The target was a DUF2750 domain-containing protein from Massilia sp. Root335, or possibly one domain of it: MIDTEQVKAVVRLPAPQRYEYFVKRVAATGTVWGLYRNGWALAKKDDGTLVFAMWPDREFARLCAEFEWDGYEPHAFALDELLGELLPQLQQDGLVPGIFRTPGSKGVMPTPGLLRVDLEDELRSLDA

The starting binder was a 125-residue nanobody: QVQLVESGGGLVQAGGSLRLSCAASGRTLILSVVGWFRQAPGKEREFVAAIIWLGGITYYADSVKGRFTISRDNAKNTVYLQMNSLKPEDTAVYYCAARLGSFGYSDDPEDYDYWGQGTQVTVSS

Co-folded model of the target and the binder:
Amino acid sequence: MIDTEQVKAVVRLPAPQRYEYFVKRVAATGTVWGLYRNGWALAKKDDGTLVFAMWPDREFARLCAEFEWDGYEPHAFALDELLGELLPQLQQDGLVPGIFRTPGSKGVMPTPGLLRVDLEDELRSLDA
Amino acid sequence: QVQLVESGGGLVQAGGSLRLSCAASGRTLILSVVGWFRQAPGKEREFVAAIIWLGGITYYADSVKGRFTISRDNAKNTVYLQMNSLKPEDTAVYYCAARLGSFGYSDDPEDYDYWGQGTQVTVSS
Repeated sequence: MIDTEQVKAVVRLPAPQRYEYFVKRVAATGTVWGLYRNGWALAKKDDGTLVFAMWPDREFARLCAEFEWDGYEPHAFALDELLGELLPQLQQDGLVPGIFRTPGSKGVMPTPGLLRVDLEDELRSLDA
Repeated sequence: QVQLVESGGGLVQAGGSLRLSCAASGRTLILSVVGWFRQAPGKEREFVAAIIWLGGITYYADSVKGRFTISRDNAKNTVYLQMNSLKPEDTAVYYCAARLGSFGYSDDPEDYDYWGQGTQVTVSS
């Protein structure tokens, strides 16, 4: 379990460093978090592209349960589901993952393919 | 296109158990809701349980909470309904249904796009 002081420190990181934190944490835990209330939380880019929001831990997701996502609850899904099923579906449907946004800062929005590669590279480094 | 095929129905004594299966074929269900509904003679189709495929989030009608468990197996593209402590009032045709392209849960049968043929469950006294 991540403590309050560590939560504060990580949320202050710039988006690229939060992305790196996400990749390492998710590869280590095998768990990804979204926000759910009768549907998974989506954001929208200025060009209309839908963004599937995801976080490396429950507490980070909970911080973003505000405004249009008020009343959403953090819910976990498996890294195997992300890699094997969700990312391919996002690619086919023209959505992008949104990685570790915070109340004050949008997250990195990689292509599904790039995120898959980064997670798979991290998984291989953990097996070494 | 999605095809849903139920199996596992039958006759069982009160207090017994059955496991229903719903095998899905066609497109992936990762962004889908799969539900079980039932219909007793002379009654409207009623919600039993649903599962949000991604993450396995489950919902149950009050009448079955604690007795029924919905689950899924990604590798087999199959949803299960484990029915324990069965009662005569559980007697019905059980239907599997899928709501595609929606991120939202629903207990309303009209919100579901695809339906199986149904499987009969009969619970004797």

The target site comprised a largely aromatic patch (Tyr36, Trp40, Leu42, Phe52, His75, Phe77), loop residues including Asn38 and Leu95, and a helical stretch mixing polar and nonpolar side chains (Glu81, Glu85, Leu86, Gln89, Leu90, Asp93). Initially, the binder's CDR1 lay along the helical stretch, while CDR2 and CDR3 covered the aromatic patch. Both chains are numbered sequentially, without an antibody scheme. All structures and effects on binding were computed, and none was tested experimentally. Each design was made from, and compared with, the best so far, termed the working design.

With Ile57 changed to Phe in CDR2, the binder was predicted to outperform the starting sequence. Both side chains packed against target Tyr36, Trp40 and His75, but a flat ring probably fitted these aromatic neighbors better. Binder Leu31 and Tyr59 also gained packing, and Phe103 formed a backbone hydrogen bond with target Trp40. This became the working design.

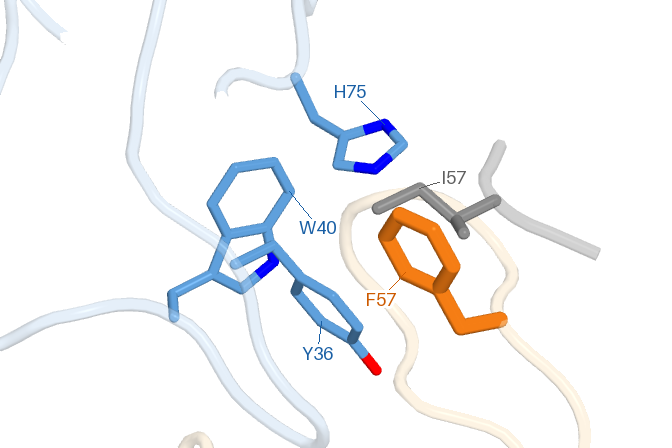
Ile57 to Phe beside target Tyr36, Trp40 and His75, with the old side chain gray, the new one orange and target residues blue. Here and below, any dashes link polar atoms that lie close in one sampled model; the description keeps to bonds found in a majority of the models.

Following Leu31 to Phe in CDR1 and Phe103 to Leu in CDR3, the binder was expected to bind less tightly. Leu31 had rested on target Leu86, Gln89 and Leu90, whereas Phe31 found no stable partner. Leu103 kept the backbone bond and touched target Leu42, but gave up packing on Trp40, Phe52 and Leu95. Either loss could have contributed, and neither substitution was kept.

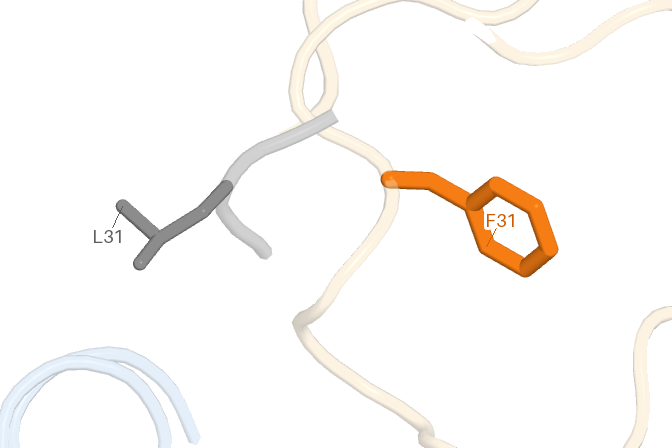
Leu31 to Phe, with the old binder overlaid on the new pose and no target residue near enough to draw.

The computed effect of Thr28 to Ser in CDR1 with Ile52 to Val in CDR2 was a large improvement in binding. Thr28 had hydrogen-bonded to target Gln89, while Ser28 only grazed Glu85 and Gln89. Val52 packed on target Tyr36, as Ile52 had. These contacts did not explain the gain, and both substitutions were carried forward.

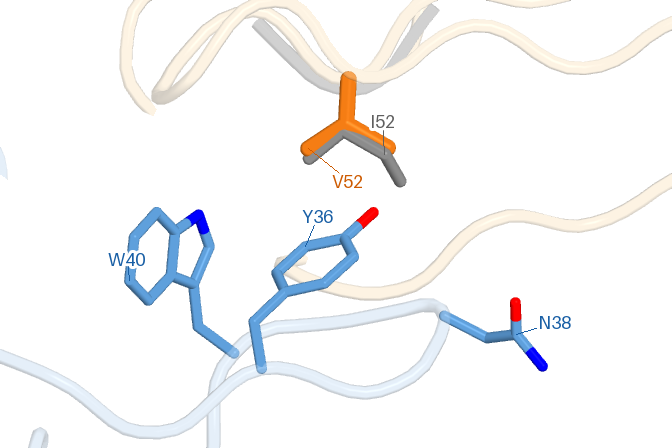
Ile52 to Val, with target Tyr36, Asn38 and Trp40.

With Val52 to Ser and Phe103 to Asp in place, the binder was predicted to fall far below the working design. Ser52 traded packing on target Tyr36 for a hydrogen bond. Asp103 lost the backbone bond and all the packing that Phe103 had made with target Trp40, Leu42, Phe52 and Leu95. A carboxylate is costly to bury among nonpolar groups, making it a plausible cause, though it was not tested alone.

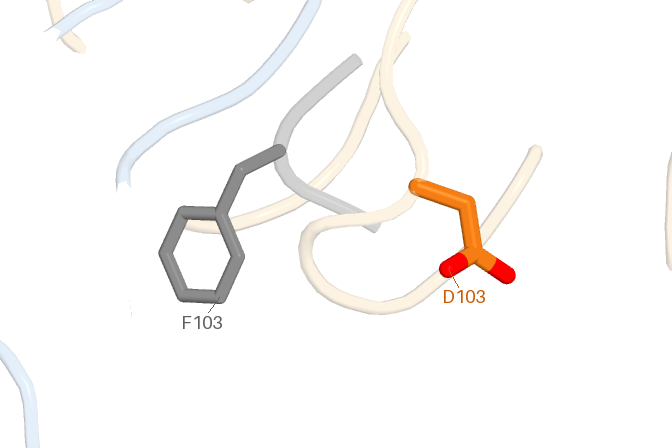
Phe103 to Asp, with the old binder overlaid on the new pose and no target residue in drawing range.

After Arg27 to Tyr in CDR1 and Gly101 to Asn in CDR3, weaker binding was expected. Tyr27 hydrogen-bonded to target Gln89 and Asp93 but could not reproduce the arginine's salt bridge to Asp93. Asn101 packed against that aspartate, which glycine had scarcely reached. The new contacts may not have compensated for the lost charge pair.

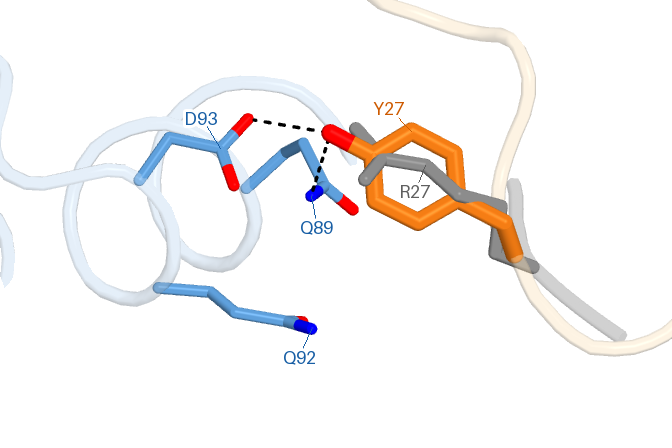
Arg27 to Tyr, with target Gln89, Gln92 and Asp93.

Val33 to Pro in CDR1, combined with Phe57 to Ile, greatly reduced predicted binding. Neither residue at position 33 made steady contact, and Ile57 retained the ring's partners. However, binder Ile30 left target Leu86 and binder Leu31 left Leu90. Proline restricts the backbone and might have shifted CDR1.

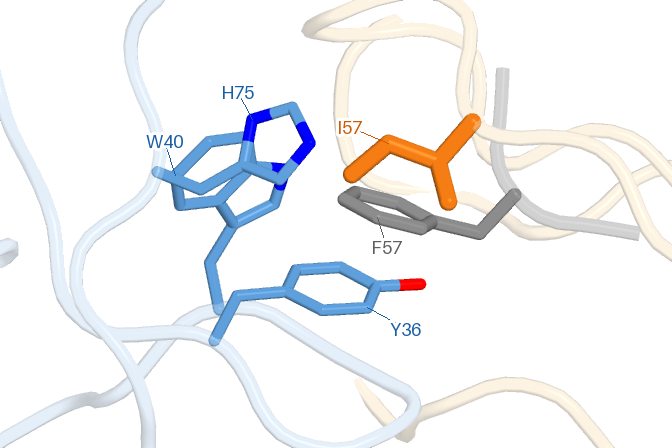
Phe57 to Ile, with target Tyr36, Trp40 and His75.

With Phe57 to Ile and Asp108 to Pro in CDR3, the binder was modeled as far inferior to the working design. Position 108 had no steady target contact before or after, so any effect there was presumably indirect. Binder Leu31 again lost target Leu90 and binder Tyr59 lost Asn38, while framework Arg72 gained a salt bridge to target Glu81.

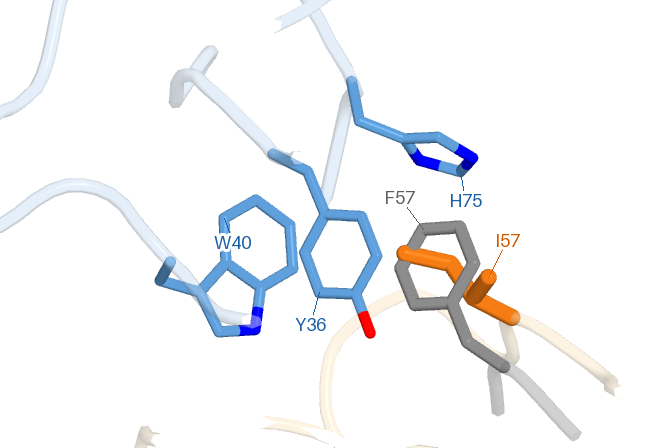
Phe57 to Ile among target Tyr36, Trp40 and His75.

Following Phe57 to Ile alone, the binder was expected to bind less tightly. Its immediate partners were unchanged, but the Arg27 salt bridge disappeared, as did binder Leu31 and Tyr59 packing on target Leu90 and Asn38, respectively. The ring therefore seemed to help seat the wider interface. The milder decline suggested that each proline had added a cost of its own.

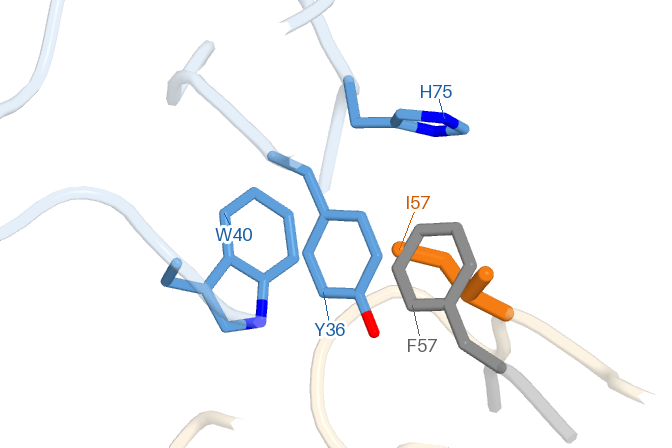
The single substitution Phe57 to Ile, with target Tyr36, Trp40 and His75.

The modeled effect of Leu54 to Phe with Gly55 to Leu, both in CDR2, was reduced binding. Leu54 had nestled against target Trp40, Phe52 and Phe77. Phe54 lost target Phe52 and reached Glu81, Glu85 and Leu86, while Leu55 added packing on Trp40 and Phe77. Binder Ile30 and Leu31 both left target Leu86, suggesting that the added bulk displaced its neighbors.

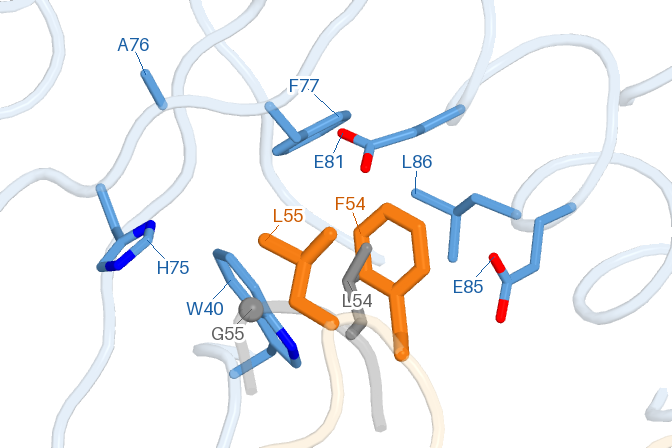
Leu54 to Phe and Gly55 to Leu, with target Trp40, His75, Phe77, Glu81, Glu85 and Leu86.

With Leu54 changed to Ser, the binder was predicted to perform far worse than the working design. No reliable pose was obtained, so new contacts could not be assigned. A small polar side chain would probably leave the hydrophobic pocket formed by target Trp40, Phe52 and Phe77 unfilled.

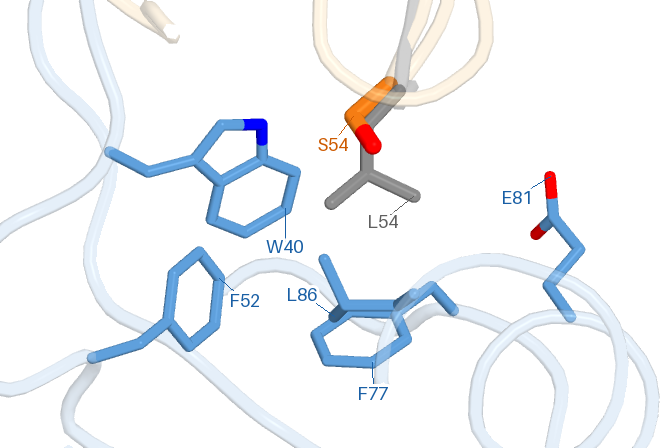
Leu54 to Ser, overlaid on the earlier design's pose, with target Trp40, Phe52, Phe77, Glu81 and Leu86.

Following Leu31 to Thr and Gly101 to Thr, the binder was expected to bind more tightly. Thr31 gave up the leucine's packing on target Leu86 and Leu90, but stayed against Gln89 and hydrogen-bonded to Asp93. Thr101 also hydrogen-bonded to Asp93, and binder Phe103 now reached target Leu86. Short hydroxyl-bearing side chains apparently suited the carboxylate, and both substitutions entered the working design.

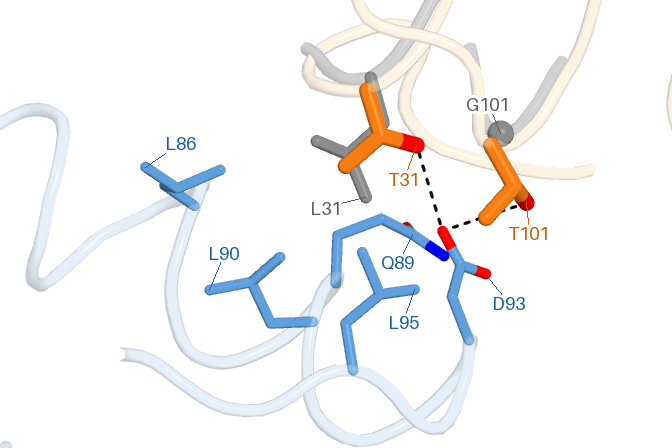
Leu31 to Thr and Gly101 to Thr, with target Leu86, Gln89, Leu90, Asp93 and Leu95.

Leu54 to Ile together with Thr101 to Gln sharply reduced computed binding. Ile54, which branches nearer the backbone, reached target Leu86 but no longer Phe52. The longer Gln101 touched target Asp93 without hydrogen-bonding to it. Pocket fit, the missing bond or both could have been responsible.

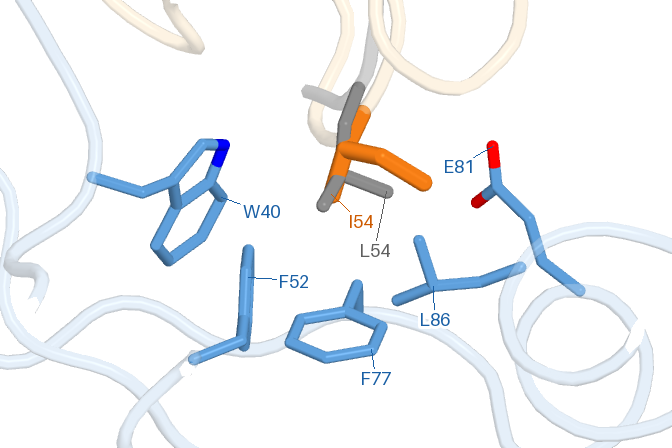
Leu54 to Ile, with target Trp40, Phe52, Phe77, Glu81 and Leu86.

With Arg27 to His and Val52 to Phe in place, the binder was predicted to trail the working design by a wide margin. His27 merely brushed target Gln92, and both the salt bridge and the Thr31 hydrogen bond to target Asp93 were lost. The binder's new Phe52 extended from target Tyr36 onto Trp40, while binder Phe103 stopped packing on that tryptophan, possibly through crowding.

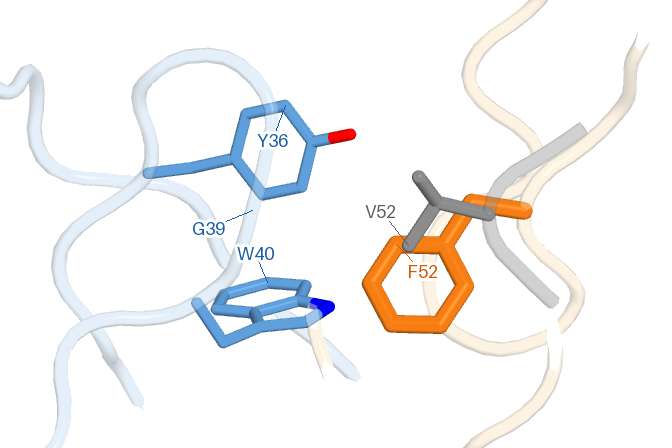
Val52 to Phe, with target Tyr36, Gly39 and Trp40.

After Ser28 to Asp and Leu54 to Met, looser binding was expected. Where serine had made only glancing contact, Asp28 placed a negative charge near target Glu85, probably causing repulsion. Met54 still reached the pocket's aromatic residues, exchanging target Glu81 for Leu86. Its separate effect was unresolved.

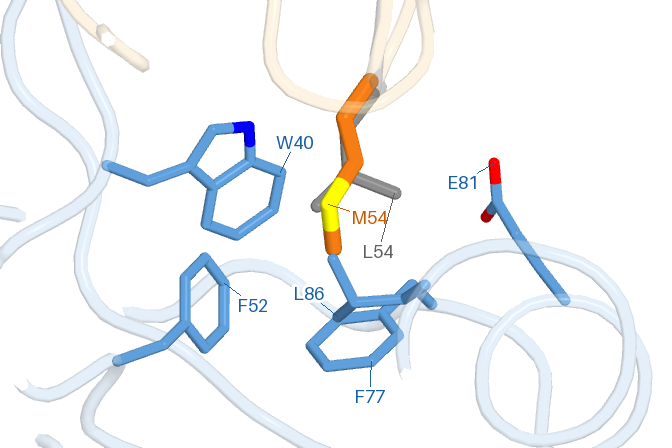
Leu54 to Met, with target Trp40, Phe52, Phe77, Glu81 and Leu86.

The predicted effect of Thr31 to Ile was a reduction in binding. Isoleucine packed on target Gln89 and Asp93 but had no hydroxyl to bond with the aspartate. Binder Arg27 and Phe103 also lost packing on target Gln89 and Leu86, respectively. This single change supported a role for Thr31 in the earlier gain.

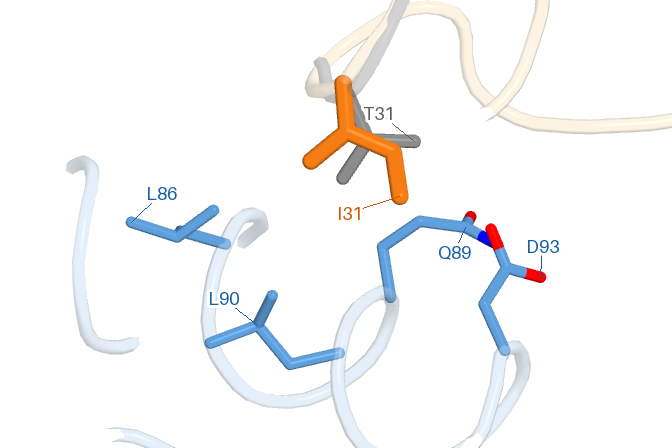
Thr31 to Ile, with target Leu86, Gln89, Leu90 and Asp93.

With Val52 to Asn and Phe57 to Leu, the binder was modeled as greatly underperforming the working design. Asn52 kept its packing on target Tyr36 and added a hydrogen bond. Leu57, however, no longer reached target Trp40, and binder Tyr59 lost its hydrogen bond to Asn38. This was consistent with a preference for a ring at position 57, although Asn52 may also have contributed.

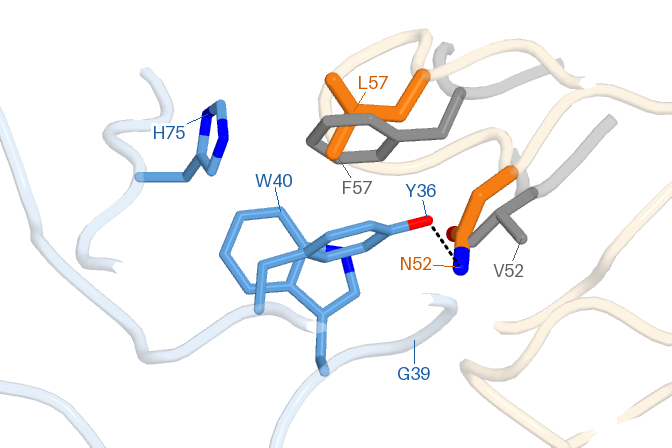
Phe57 to Leu and Val52 to Asn, with target Tyr36, Gly39, Trp40 and His75.

Following Arg27 to Gly, the binder was expected to bind less tightly. Removing the side chain abolished packing on target Gln89 and the salt bridge to Asp93, and binder Thr31 lost its hydrogen bond as well. Arginine thus appeared both to pair with the aspartate and to steady the neighboring contact.

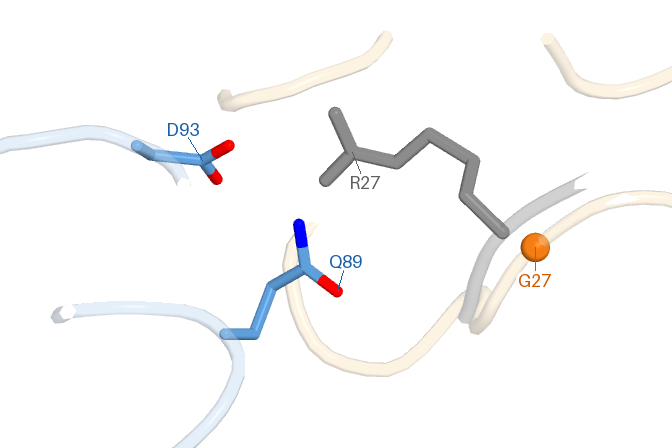
Arg27 to Gly, with target Gln89 and Asp93.

Leu54 to Arg with Phe57 to Met caused a large fall in predicted binding. The model could not place this binder with confidence. Putting a charge into the hydrophobic pocket while removing the ring from target Tyr36, Trp40 and His75 plausibly undermined both CDR2 anchors.

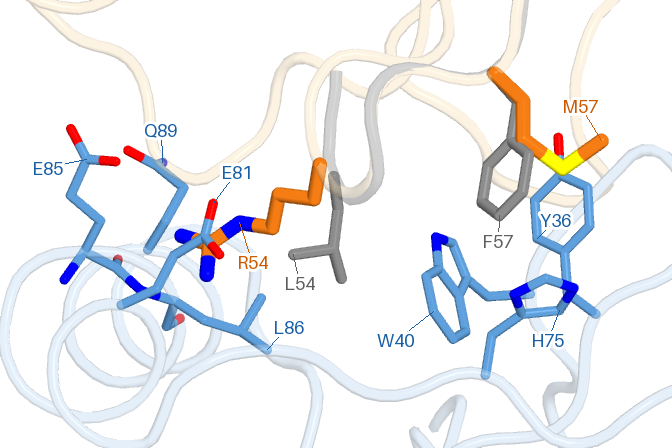
Leu54 to Arg and Phe57 to Met, overlaid on the earlier design's pose, with target Tyr36, Trp40, His75, Glu81, Glu85, Leu86 and Gln89.

The best design overall carried Thr28 to Ser, Leu31 to Thr, Ile52 to Val, Ile57 to Phe and Gly101 to Thr. It had a confidently modeled interface and was predicted to bind far better than the starting nanobody. Its sequence was: QVQLVESGGGLVQAGGSLRLSCAASGRSLITSVVGWFRQAPGKEREFVAAIVWLGGFTYYADSVKGRFTISRDNAKNTVYLQMNSLKPEDTAVYYCAARLTSFGYSDDPEDYDYWGQGTQVTVSS

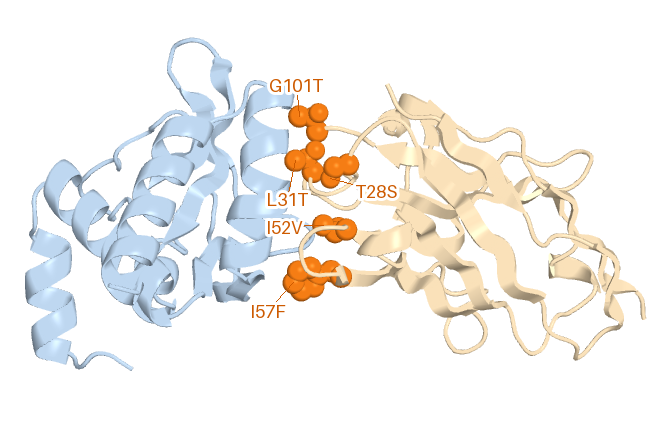
The final complex, with the target pale blue, the binder pale orange and side chains that differ from the start as orange spheres.

The predictions favored a binder with well-fitted hydrophobic side chains around target Trp40. Leu54 filled the pocket shared with target Phe52 and Phe77, Phe57 lay against target Tyr36 and His75, and Phe103 covered target Leu42, Phe52, Leu86 and Leu90. The compact Val52 sat on target Tyr36. Binder Ile30 packed along the helical stretch, while Tyr59 and the backbone of Tyr105 hydrogen-bonded to target Asn38. At target Asp93, the preference was polar: a positive charge from Arg27 and short hydrogen-bond donors from Thr31 and Thr101.

The predictions disfavored serine at binder position 54, isoleucine at 31 or 57, and removal of the Arg27 side chain. On the less certain evidence of paired substitutions, they also argued against charges in the hydrophobic core, extra bulk or polarity at binder position 52, added bulk at 54 and 55, an acid at 28 beside target Glu85, and proline at 33 or 108.